# Designing a nanobody against a Dermabacter DUF2087 protein

Target, a DUF2087 domain-containing protein from Dermabacter (possibly a single domain): MTATAHARNTDPHTSHEAAATVKVTRNRLALLTFIKTSMPRQFTDKQLVAAYTKAQGRPGVPEQAESGIRTRRKELADANLLHNIGTVRNGRRPEQLWEVAA

Starting nanobody, numbered sequentially along the chain: QVQLQESGGGSVQPGGSLTLSCAASGYDFDFLPMGWFRQAPGKENEGVAAISGFVDWTTYADSVKGRFTISRDNAKDTVYLRMNSLKPEDTAIYYCASGRNFYRGFRDFEYWGQGTQVTVSS

Computed backbone of the complex, before any changes:
């Protein structure tokens, strides 16, 4: 009895999809490098967005919209390159606190 | 490769002030975390202050918080350590260093200057 869990295979088939994938991959790597060189050990998404936005447009720091920065951070966390280490209250709502995985 | 040269060391009375400078050469200065370390006679090297690339986050050893300030001027490829309220226990050789990671605190600094002597004596 084979239970077929069909993994979604989403390989890009067009030059637009290939180019978008390359850009996302570039932006994700650039974000990780930025985090390692330019952020404190522990940080929130608000801090990351603010810092990245001040630096973007320089070599190695490609421009990304706030939503893109947050999405790339989530992808890094999903890949276990960043760890959630709890929450912090710096206002009315708690914020997730992140650090680079060892 | 980054090359680092410290200046500004000297002798001062307790309570005095000094500013150390570290001239760096290399096109990647803006990206590099920079730091100051010190080694007192008979003691191990310790981190004093560090500053991140791009956006100038800073961290300090507890023993110097509130007295020392690290800063950088990317137009001059120079990092500074402004030292106020100096104490005899601040006497040490001070080293400028650069690294690849800021998130690890005072770890992973790879390139080092020759050092400059700071002496605080009554």
């Amino acid at each position: 009895m084979t239970a077929t869990a069909h993994a979604r295979n989403t390989d890009p088939h067009t030059s637009h999809e290939a180019a978008a994938t390359v850009k996302v991959t570039r932006n994700r790597l650039a974000l990780l490098t930025f985090i390692k060189t330019s952020m404190p050990r522990q940080f929130t998404d608000k801090q990351l967005v603010a810092a990245y936005t001040k630096a973007q447009g320089r070599p190695g720091v490609p421009e990304q919209a706030e939503s893109g920065i947050r999405t790339r951070r989530k992808e890094l966390a999903d890949a276990n390159l960043l760890h959630n280490i709890g929450t912090v209250r710096n206002g009315r709502r708690p914020e997730q606190l992140w650090e680079v995985a060892a | 490769q980054v090359q680092l040269q410290e200046s500004g060391g000297g002798s001062v009375q307790p309570g005095g002030s000094l500013t150390l400078s570290c001239a760096a050469s290399g096109y990647d200065f803006d990206f590099l975390p920079m730091g100051w370390f010190r080694q007192a006679p008979g003691k191990e090297n310790e981190g004093v202050a560090a500053i991140s690339g791009f956006v100038d986050w800073t961290t300090y050893a507890d023993s110097v918080k509130g007295r020392f300030t690290i800063s950088r001027d990317n137009a001059k490829d120079t990092v500074y350590l402004r030292m106020n309220s100096l104490k005899p226990e601040d006497t040490a050789i001070y080293y400028c260093a650069s690294g690849r990671n800021f998130y690890r605190g005072f770890r992973d600094f790879e390139y080092w200057g020759q050092g400059t002597q700071v002496t605080v004596s009554s």

All structures and binding effects described here are computed predictions, not measurements.

## Across the CDR loops

Problem: What happens when the binder receives P33L in CDR1 and G53D in CDR2?

Solution: The pair is predicted to be severely damaging. In the starting baseline, binder P33 rests against target T37, while the G53 backbone hydrogen-bonds to T37 and S38, both in a helix. The variant cannot be placed reliably. Proline and glycine both shape loops, so either swap could disturb this fit.

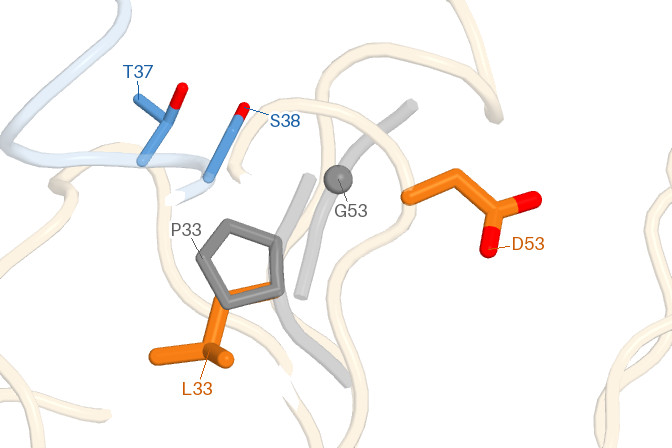
G53D and P33L laid onto the baseline pose near target T37 and S38, with old side chains gray, new ones orange and target residues blue. These views use one predicted model apiece and draw its polar contacts as dashes; the text follows the consensus of the predictions, so the two can differ.

Problem: How does a charge reversal in CDR3, R107E, fare?

Solution: It is predicted to be tolerated, with no appreciable change. Neither side chain keeps in contact with the target, and the baseline stands.

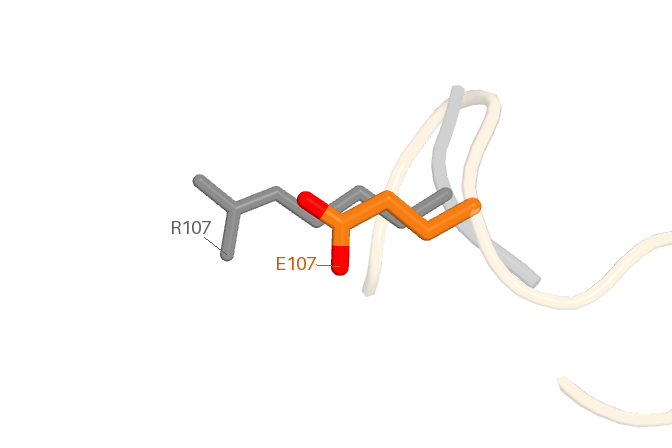
R107E, with no target residue close enough to draw.

Problem: What about S52K in CDR2 with G105Y in CDR3?

Solution: The result is a large predicted loss, with no dependable binding pose. Binder S52 sits against target S38, where lysine may be too long. G105 has no lasting contact, but its flexibility could matter to the loop.

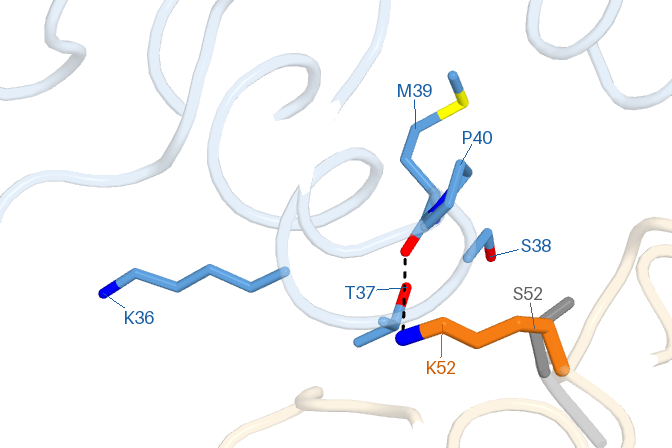
S52K beside target K36, T37, S38, M39 and P40.

Problem: How does the binder respond to P33I with G105F?

Solution: This variant is predicted to be highly damaging, and its position on the target is uncertain. It replaces the proline touching target T37 and again puts a ring in place of glycine, so the cause could lie at either site.

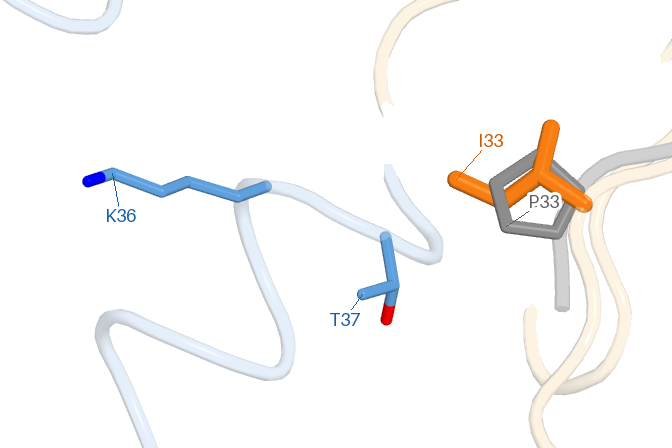
P33I laid onto the baseline pose near target K36 and T37.

## CDR2 and the flanking loops

Problem: What follows from the adjacent CDR2 swaps G53R and F54Y?

Solution: A large predicted gain makes this variant the baseline. Binder R53 keeps the backbone hydrogen bonds to target T37 and S38 and adds packing against T37. Binder Y54 gives up phenylalanine's contact with target F34, retains A55, R58 and V61, and hydrogen-bonds to the P59 backbone. Tyrosine's hydroxyl plausibly suits this partly polar patch, though either swap could supply the gain.

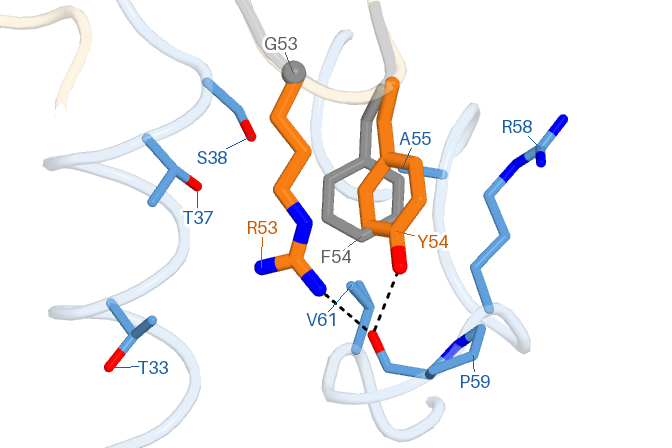
F54Y and G53R among target T33, T37, S38, A55, R58, P59 and V61.

Problem: What if both arginines in R53I and R100M, in CDR2 and CDR3, become hydrophobic?

Solution: The predicted loss is large, and no credible pose emerges. Binder R100 only grazes target T37, whereas R53 bonds to that helix through its backbone. Isoleucine branches near the backbone and might hinder this approach, although both swaps also remove positive charge.

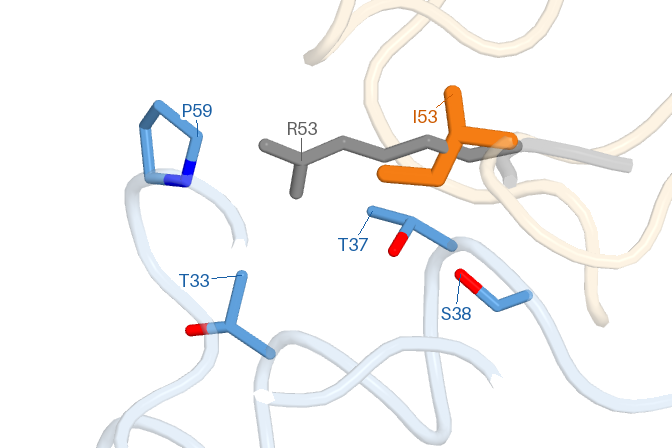
R53I near target T33, T37, S38 and P59.

Problem: How do D30W in CDR1 and V55M in CDR2 compare with the baseline?

Solution: They are predicted to be strongly damaging. Binder W30 reaches target R58 and P59, where aspartate had no stable contact, and binder Y54 picks up F34. M55 keeps target A51 but trades S38 for K54, while binder R53 loses its hydrogen bond to S38. The new packing may come at the cost of close seating on the helix.

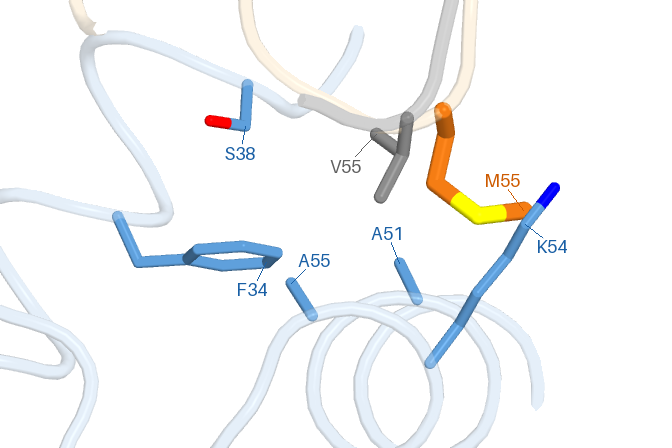
V55M among target F34, S38, A51, K54 and A55.

Problem: What does F102M do in CDR3?

Solution: This single swap brings a large predicted loss and leaves the pose unresolved. Binder F102 lies against target T37, M39 and P40 and forms a backbone hydrogen bond with K36. Methionine is also hydrophobic, so the ring's flat, rigid shape probably matters.

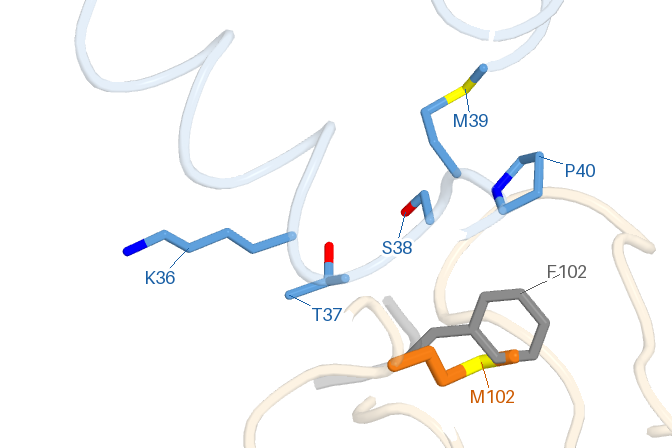
F102M beside target K36, T37, S38, M39 and P40.

Problem: How does the combination of R53H and R100L fare?

Solution: It is predicted to be very damaging. Binder H53 keeps the backbone bond and packing with target T37, but touches S38 without hydrogen-bonding to it. L100 merely brushes target K36 and T37. The missing bond or the reduced positive charge may contribute.

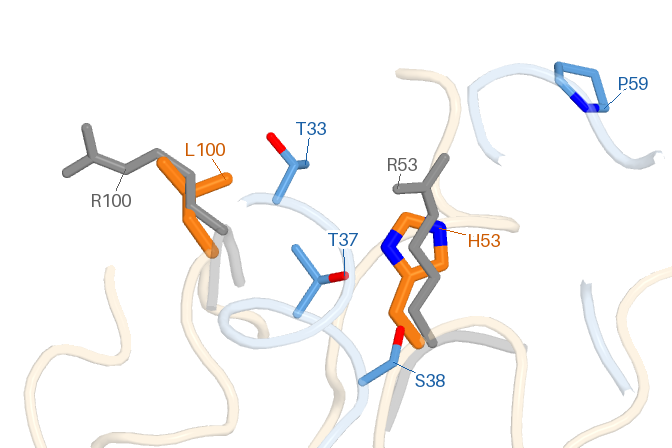
R53H and R100L near target T33, T37, S38 and P59.

## CDR3 and its surroundings

Problem: What does R107E do on the baseline carrying R53 and Y54?

Solution: Here it is predicted to be advantageous, and it is carried forward. Binder position 107 still has no persistent contact, but binder N101 now meets target K36. An indirect effect on loop shape or charge is possible. A swap's value can evidently depend on the rest of the design.

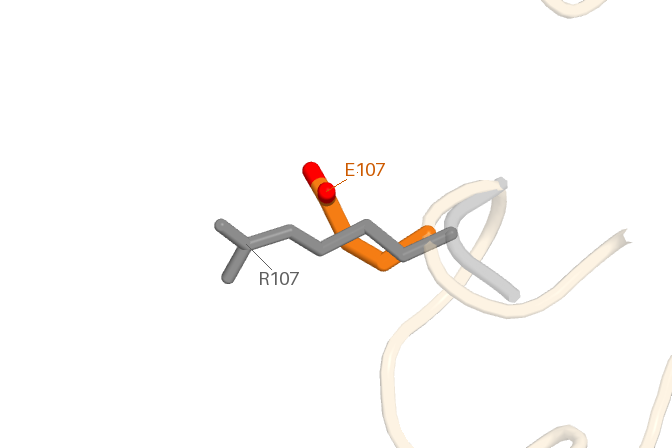
R107E, with no target residue near enough to appear.

Problem: What comes of the aromatic swaps F102Y and Y103W in CDR3?

Solution: Together they produce a large predicted loss. Both positions keep their backbone bonds to target K36. Binder Y102 still contacts T37, M39 and P40, and W103 still contacts K36 and V100. Elsewhere, binder S52 loses a hydrogen bond to the target S38 backbone, and N101 loses K36. The larger side chains may shift the binder slightly.

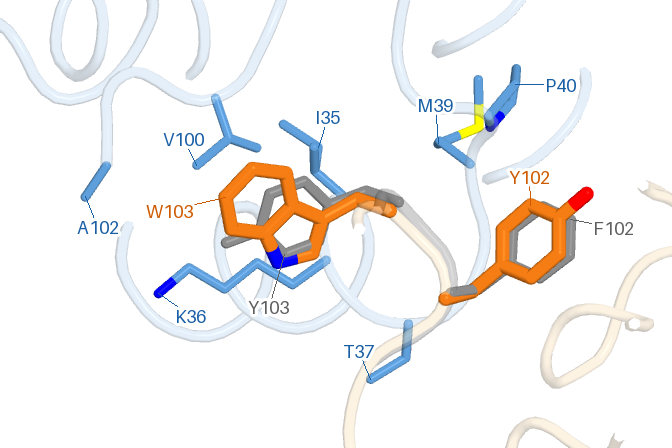
Y103W and F102Y among target I35, K36, T37, M39, P40, V100 and A102.

Problem: How does the design respond to Y54T in CDR2 with F102L in CDR3?

Solution: The variant is predicted to be severely damaging and has no trustworthy placement. Threonine is probably too short to reproduce tyrosine's bond to target P59, and leucine lacks the flat face presented to M39 and P40. Their separate effects are unknown.

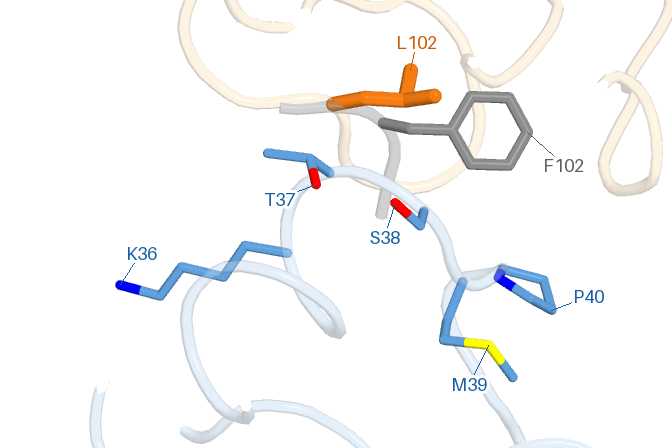
F102L laid onto the baseline pose near target K36, T37, S38, M39 and P40.

Problem: What is the effect of W57F in CDR2 with N101Y in CDR3?

Solution: The pair gives a predicted gain and becomes the baseline. Binder W57 touched target P40 and Q47, whereas F57 contacts M39, P40 and A51, a nonpolar set that may suit the smaller ring. Binder Y101 keeps asparagine's contact with target K36 and extends to T37. Either swap, or both, may be responsible.

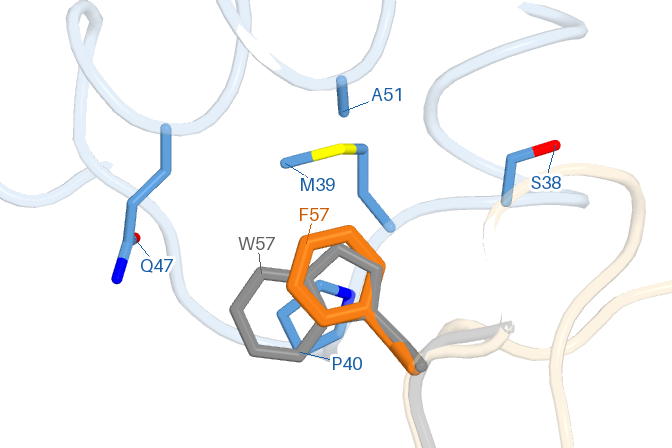
W57F among target S38, M39, P40, Q47 and A51.

Problem: How does F102P fare in CDR3?

Solution: A large predicted loss results, without a reliable pose. Proline removes the aromatic ring beside target M39 and P40, as methionine did. It also restricts the backbone and lacks an amide hydrogen, which could upset the bonding to target K36.

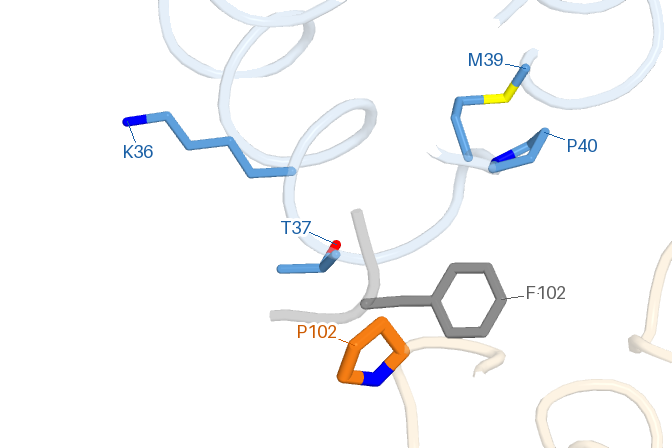
F102P near target K36, T37, M39 and P40.

## Around target K36 to S38

Problem: What does P33Y do in CDR1?

Solution: It is predicted to be highly damaging. Binder Y33 does not maintain proline's contact with target T37. Binder R53 also loses its backbone bonds to T37 and S38, and V55 loses S38. Together with the leucine and isoleucine variants, this suggests that compact proline helps CDR2 sit against the helix.

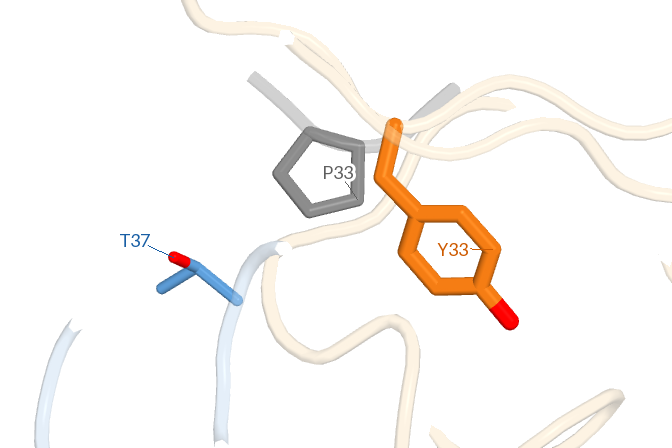
P33Y beside target T37.

Problem: What about Y103V in CDR3?

Solution: The predicted loss is large. Binder V103 keeps tyrosine's backbone bond to target K36 and its packing against K36 and V100, so the contacts alone do not explain it. Valine may simply cover less of that surface.

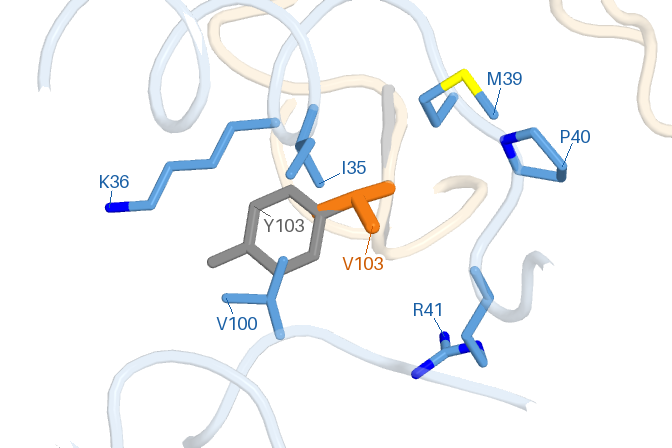
Y103V among target I35, K36, M39, P40, R41 and V100.

Problem: What happens with F102L and Y103K together?

Solution: They are predicted to be strongly damaging, and the binder's placement becomes uncertain. Both rings along target K36, M39, P40 and V100 are gone. The new lysine might also be repelled by target K36.

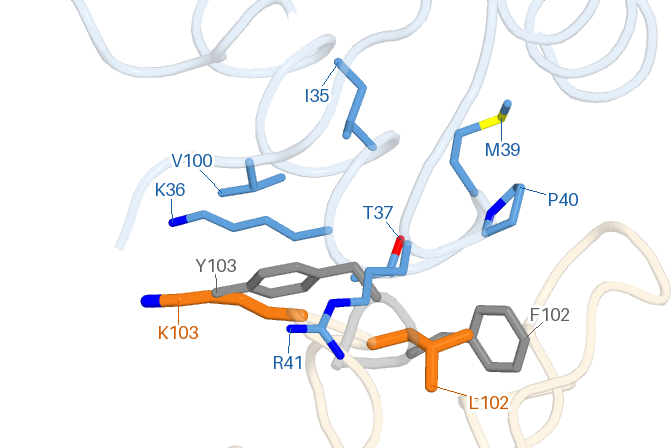
F102L and Y103K near target I35, K36, T37, M39, P40, R41 and V100.

Problem: How does S52T, one added methyl group in CDR2, fare?

Solution: It brings a predicted loss. Binder T52 still touches target S38 but lacks serine's hydrogen bond to its backbone, and binder R53 loses its hold on T37 and S38. New contacts, binder F31 with target V61 and a salt bridge from binder D56 to target K54, do not compensate. As with lysine, space here appears limited.

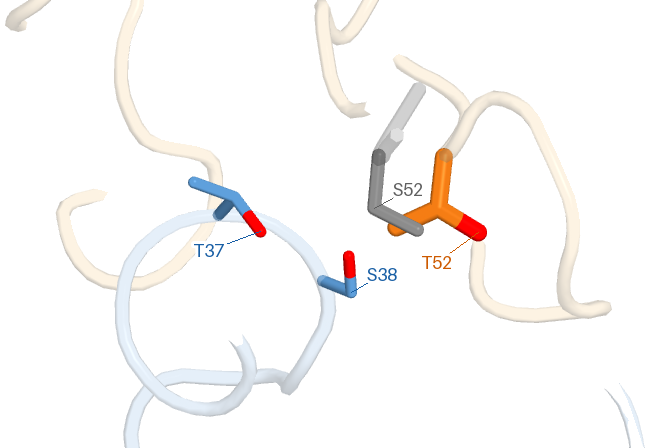
S52T beside target T37 and S38.

## The whole interface

The best design carries G53R, F54Y, W57F, N101Y and R107E. It shows a large predicted gain over the start, with a confidently modelled interface.

Final nanobody: QVQLQESGGGSVQPGGSLTLSCAASGYDFDFLPMGWFRQAPGKENEGVAAISRYVDFTTYADSVKGRFTISRDNAKDTVYLRMNSLKPEDTAIYYCASGRYFYRGFEDFEYWGQGTQVTVSS

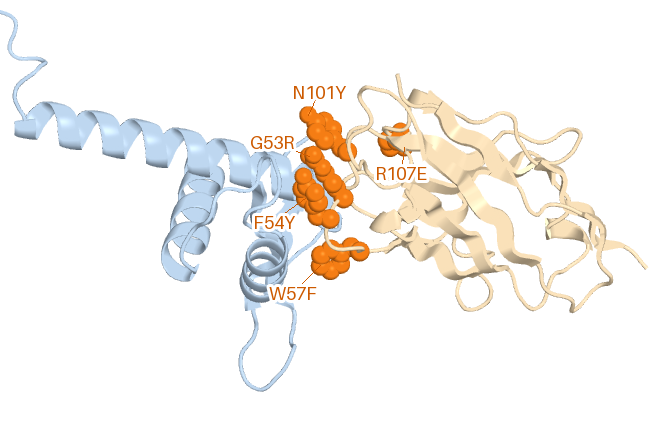
The final complex, with the target pale blue, the binder pale orange and side chains that differ from the start as orange spheres.

The predictions favor a binder that grips the helix end at target K36, T37 and S38 through backbone hydrogen bonds from binder R53, F102 and Y103. Compact P33 and S52 appear to permit this close approach, with V55 against target S38 and A51.

Around that grip, they favor particular aromatics: binder Y54 bonding to target P59, F102 against M39 and P40, and Y103 against K36 and V100. R53, Y54, F57 and Y101 were introduced in pairs, so their individual contributions remain uncertain. E107 is predicted to help only in the later background, apparently indirectly.

The predictions argue against added bulk at binder 33 or 52, removing the rings at 102 or 103, enlarging both together, and gaining peripheral contacts at the expense of the hydrogen bonds to target T37 and S38.